The target was the KfrA N-terminal DNA-binding domain-containing protein from Thiothrix, possibly a single domain of it.

Target sequence: MTAATKHLHKRVLNLEIGDDEDPIFPAPNAPELAELHQQFMDSLGNEGDLMRRRGEFIREWAEAHEKGDDLADIERRWSSVEAEISQNRASLEECGNRSATMLSESLTKQRRELTAAKAARMHGL

Starting binder: MSQEAYLRILLDFHREALEARREVQEIWEAQGGRPPSPEKAEEIAELFARKIAEVIEKAEERMRAAA

Predicted complex (target, then binder):
Amino acid sequence: MTAATKHLHKRVLNLEIGDDEDPIFPAPNAPELAELHQQFMDSLGNEGDLMRRRGEFIREWAEAHEKGDDLADIERRWSSVEAEISQNRASLEECGNRSATMLSESLTKQRRELTAAKAARMHGL
Amino acid sequence: MSQEAYLRILLDFHREALEARREVQEIWEAQGGRPPSPEKAEEIAELFARKIAEVIEKAEERMRAAA
């Protein structure tokens, strides 16, 4: 694992951005947004870990191939890691979709509040 | 900072991170359907970490500027 991959893992999995400091990415006053953000950060770190595991697997494959060893088990483990990466992508995309939905709902509420405020001003003279 | 401003920064962060992931996946798939060398696999993992770090830094700057 490279230094850059380890750094990403620490930053996104453990939320240790500046160990003894306030979070630079402050949580909102909406618990579901904080949970969504945490899930997204965890999935980003997991992606880095999965890529590292895939690299280790590829080294094993290369050594076995060079020796003429049987590759069946290594290739089975390869398929498993690729499946985990695909599942993790689905998690990231779900978070992104939920974020977009939350923003859309917030904008709709804000538009309704503006319209209501205009109506109140016109009638509250 | 308004909740709308926070949500826009968060959404942009999520979308930009997903785009960076997509770009790295395309590079991986461009290796021609066989495993790349171990050195290339490590290089691709580092590229992911670097791109994600850049996206995080951008989102953090936007948060500080809006605070």

All structures and changes in binding described here were predicted by a computational model, not measured.

## Variant 1: E57→L

Binder E57, in helix 2, had no lasting contact with the target. With leucine there, predicted binding was about the same. L57 reached target L8, but binder I52 lost that same partner, so the gain may have been offset. The starting binder remained the working design.

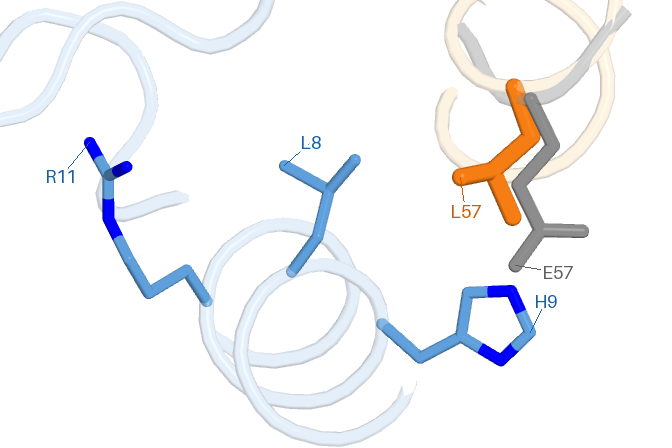
E57→L beside target L8, H9 and R11, with the old side chain gray, the new one orange and target residues blue. Only one of the repeated predictions is pictured each time, with dashes for its possible hydrogen bonds; the text goes by what most predictions agree on, which may be fewer bonds.

## Variant 2: H14→V

In binder helix 1, H14 lay against target F40 and hydrogen-bonded to S99. Valine weakened predicted binding and was not kept. It touched target F40 and G96, but the hydrogen bond disappeared and the binder shifted. A short, branched side chain probably filled this site poorly.

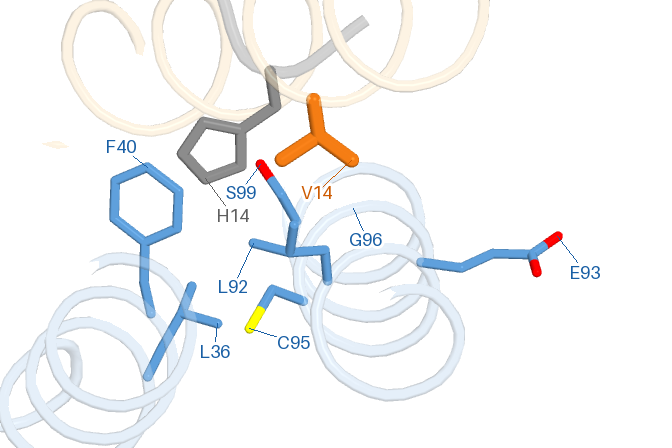
H14→V with target F40, G96 and S99.

## Variant 3: S37→G/E57→D

Binder loop residue S37 only grazed target I58, and E57 had no regular partner. Predicted binding hardly moved, and neither replacement was retained. G37 still grazed I58, while D57 formed a salt bridge with target R11, an exposed pairing that may have been worth little.

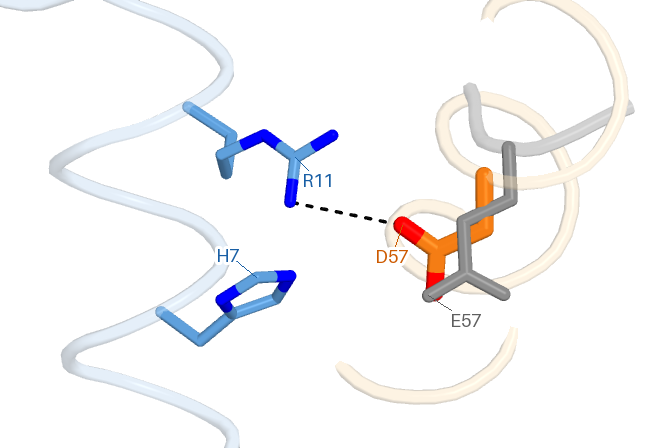
E57→D near target H7 and R11.

## Variant 4: W28→V

Binder W28, late in helix 1, rested against target R54 and I58. Predicted binding was much weaker with valine, so tryptophan stayed. V28 merely brushed R54, and binder A17, P38 and A45 also lost contacts. The broad indole ring probably anchored this end of the interface.

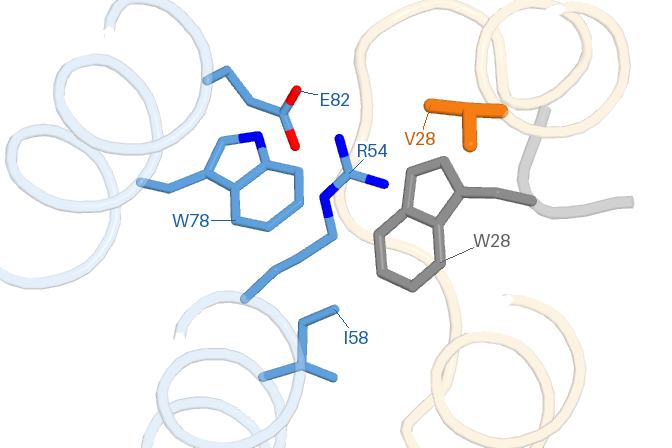
W28→V with target R54, I58, W78 and E82.

## Variant 5: R21→Y/E60→D

Binder R21 formed a salt bridge with target E47 and a hydrogen bond to the I85 backbone, but sat near the like-charged R89. Binder E60 paired with target R11 and touched I24. The variant left predicted binding essentially unchanged and was set aside. Y21 lay against target E47, R89 and L92 and hydrogen-bonded to R89, while D60 hydrogen-bonded to T5. These contacts and the relief of repulsion may have balanced the lost salt bridges.

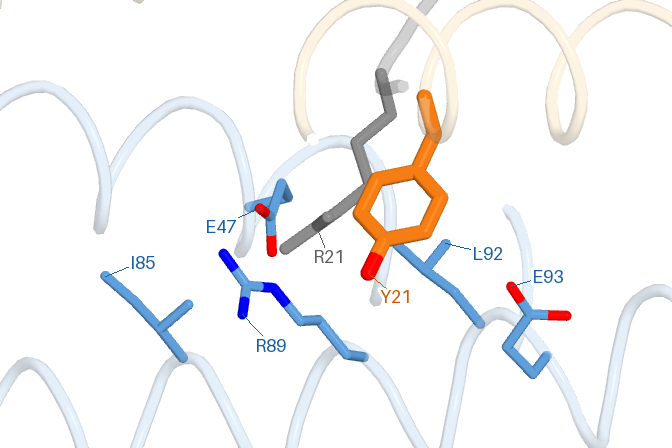
R21→Y among target E47, I85, R89 and L92.

## Variant 6: A17→L/P38→I

Binder A17 faced target F40 and L44, and P38, at the start of helix 2, touched target I58 and R59. Predicted binding became much weaker, and both replacements were dropped. The model could not place this binder reliably, so contacts offered no explanation. Leucine might have crowded a tight site, or losing proline might have disturbed the helix start.

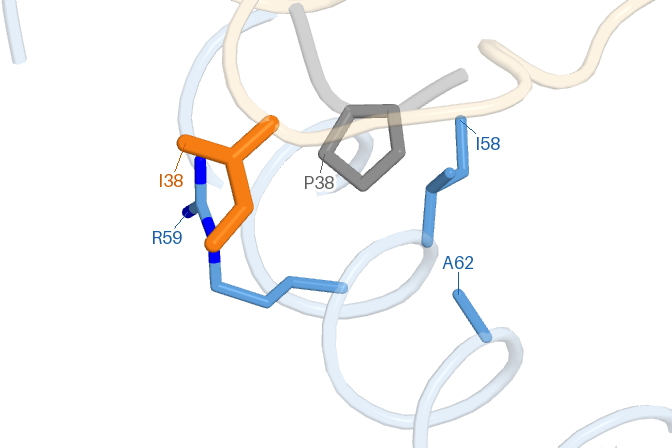
P38→I near target I58, R59 and A62, with the variant overlaid on the earlier design's pose.

## Variant 7: A45→S/E46→D

In binder helix 2, A45 touched target M51 and E46 touched T2. The pair made little difference to predicted binding and was not adopted. S45 only skimmed target M51 and R52, and D46 had no consistent partner, suggesting that the original contacts contributed little.

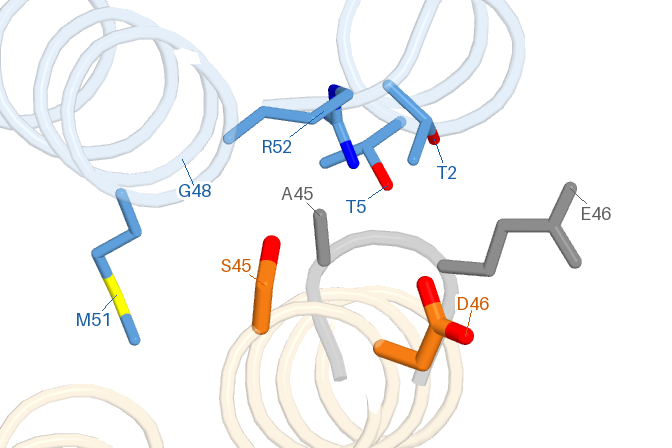
A45→S/E46→D near target T2, M51 and R52.

## Variant 8: L18→A

Binder L18, midway along helix 1, contacted target F40, L92 and E93. Predicted binding held roughly level with alanine, and the working design stayed as it was. A18 lost those contacts, so they were perhaps dispensable, or were offset by a new hydrogen bond from binder H14 to target H37.

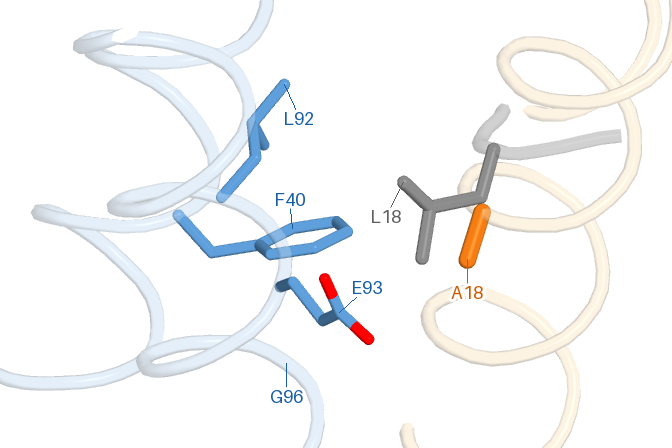
L18→A with target F40, L92 and E93.

## Variant 9: P35→D

Binder P35, in the loop between the helices, sat against target I58 and W78. Aspartate gave weaker predicted binding and was discarded. D35 engaged neither residue. A charged side chain was probably a poor match for this nonpolar patch, and proline may also have stiffened the loop.

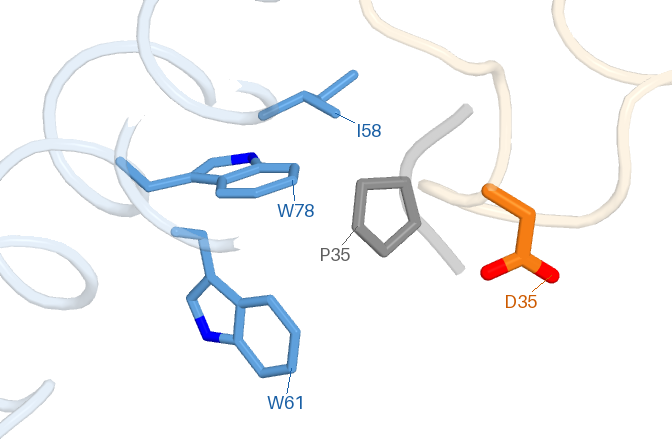
P35→D near target I58, W61 and W78.

## Variant 10: L10→Y

Binder L10, in helix 1, touched target F25, L33 and H37. Predicted binding was similar with tyrosine, which was not carried forward. Y10 spread along the target loop from F25 to P28, kept H37 and hydrogen-bonded to the P26 backbone. The contacts did not explain why this wider reach brought no gain.

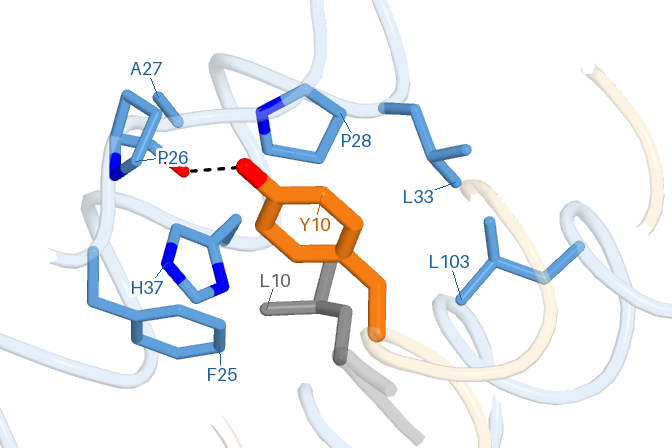
L10→Y beside target F25, P26, A27, P28 and H37.

## Variant 11: F13→Q/W28→A

Binder F13, in helix 1, nestled among target F25, H37, F40 and M41, while W28 covered target R54 and I58. Much weaker predicted binding followed, and the variant was dropped. Q13 made only a hydrogen bond to H37, A28 lost touch with the target, and the binder moved. Losing aromatic surface at both sites was the likely cause, though their shares could not be separated.

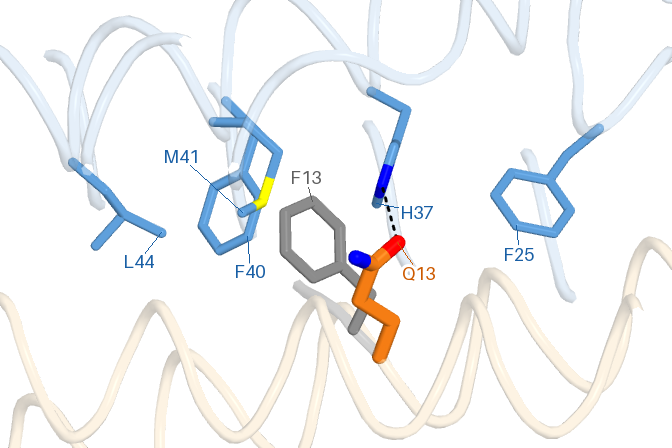
F13→Q with target F25, H37, F40 and M41.

## Variant 12: F13→Y

This replacement added a hydroxyl to binder F13, the ring surrounded by target F25, H37, F40 and M41. Predicted binding was weaker, so phenylalanine remained. Y13 kept F25 and H37 but lost F40 and M41. The largely nonpolar pocket seemed ill suited to a polar group, consistent with the glutamine variant.

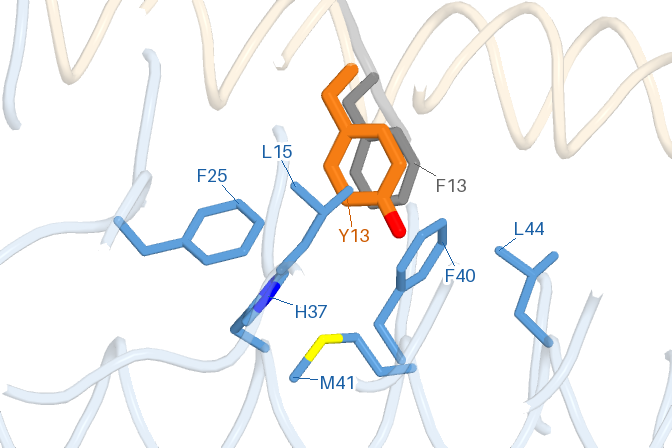
F13→Y among target F25, H37, F40 and M41.

## Variant 13: R21→K/P38→R

Binder R21 bridged to target E47 and bonded to the I85 backbone, and binder P38 met target I58 and R59. Together the replacements made predicted binding much weaker, and neither was kept. K21 preserved the salt bridge but not the backbone bond. R38 lost I58 and lay against the positively charged R59. Both variants lacking P38 fared badly, which cast suspicion on that loss, but neither isolated it.

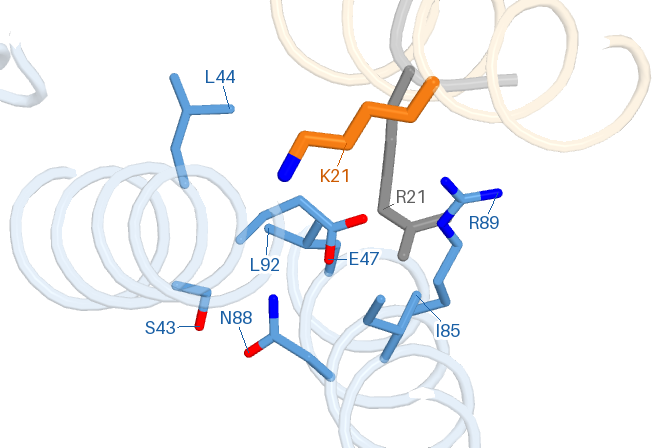
R21→K with target E47, I85, R89 and L92.

## Variant 14: H14→Y

Binder H14 contacted target F40 and hydrogen-bonded to S99. With tyrosine, predicted binding was stronger, and this became the working design. Y14 hydrogen-bonded to target H37 and fitted against H37, F40, S99 and L103. The larger ring probably filled the space between two target helices better than histidine or valine, while its hydroxyl found a partner.

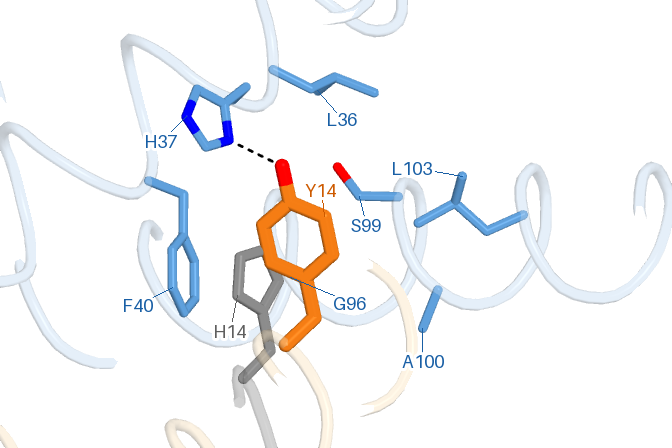
H14→Y among target H37, F40, S99 and L103.

## Variant 15: A49→Y

In the working design carrying Y14, binder A49 in helix 2 made only glancing contact with target L13. Tyrosine left predicted binding about where it was and was not retained. Y49 touched target H9 and G48 and hydrogen-bonded to the G48 backbone. The site evidently had room for a ring, but the contacts did not account for the lack of benefit.

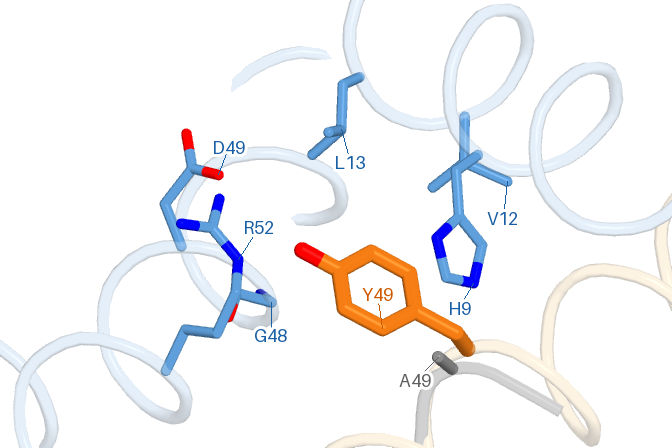
A49→Y near target H9, L13 and G48.

## Variant 16: Q3→R/L7→E

Near the start of the working design's helix 1, Q3 hydrogen-bonded to target Q110, and L7 lay against target L103 and L107. The pair strengthened predicted binding and was carried forward. R3 hydrogen-bonded to target S106 and rested against Q110. E7 kept both leucine contacts and added hydrogen bonds to S106 and Q110. Long side chains with polar tips probably suited this mixed surface, although neither replacement was tried alone.

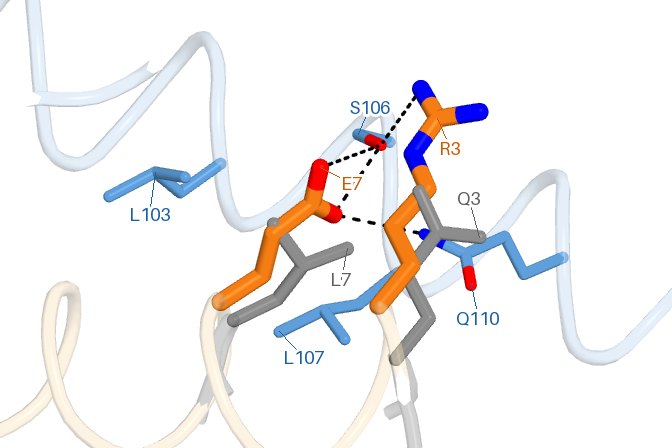
Q3→R/L7→E with target L103, S106, L107 and Q110.

## The resulting design

The best design overall carried Q3→R/L7→E/H14→Y. Its predicted binding was much stronger than the starting binder's, and its interface was modelled with confidence.

Final binder: MSREAYERILLDFYREALEARREVQEIWEAQGGRPPSPEKAEEIAELFARKIAEVIEKAEERMRAAA

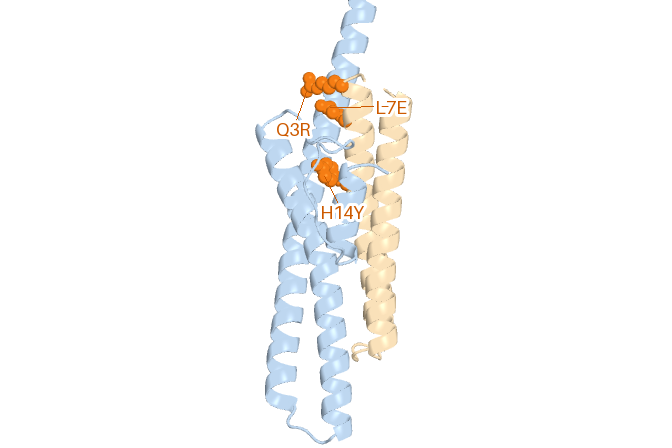
The whole final complex, with the target pale blue, the binder pale orange and the side chains that differ from the start as orange spheres.

## What the predictions favored

The predictions favored aromatic anchors on binder helix 1: phenylalanine at 13 against target F25, F40 and M41, tyrosine at 14 between target H37 and L103, and tryptophan at 28 over target R54 and I58. They also favored binder R3 and E7 together, hydrogen-bonding around target S106 and Q110, and binder P35 against target W78. Keeping binder A17 and P38 looked prudent, though they were only replaced alongside other residues.

The replacements to avoid were small side chains at binder positions 14 and 28, polar groups at 13, and aspartate at 35. Binder positions 10, 18, 37, 45, 46, 49, 57 and 60 tolerated what was tried, as did 21 when given tyrosine, but new contacts there brought no clear gain in predicted binding.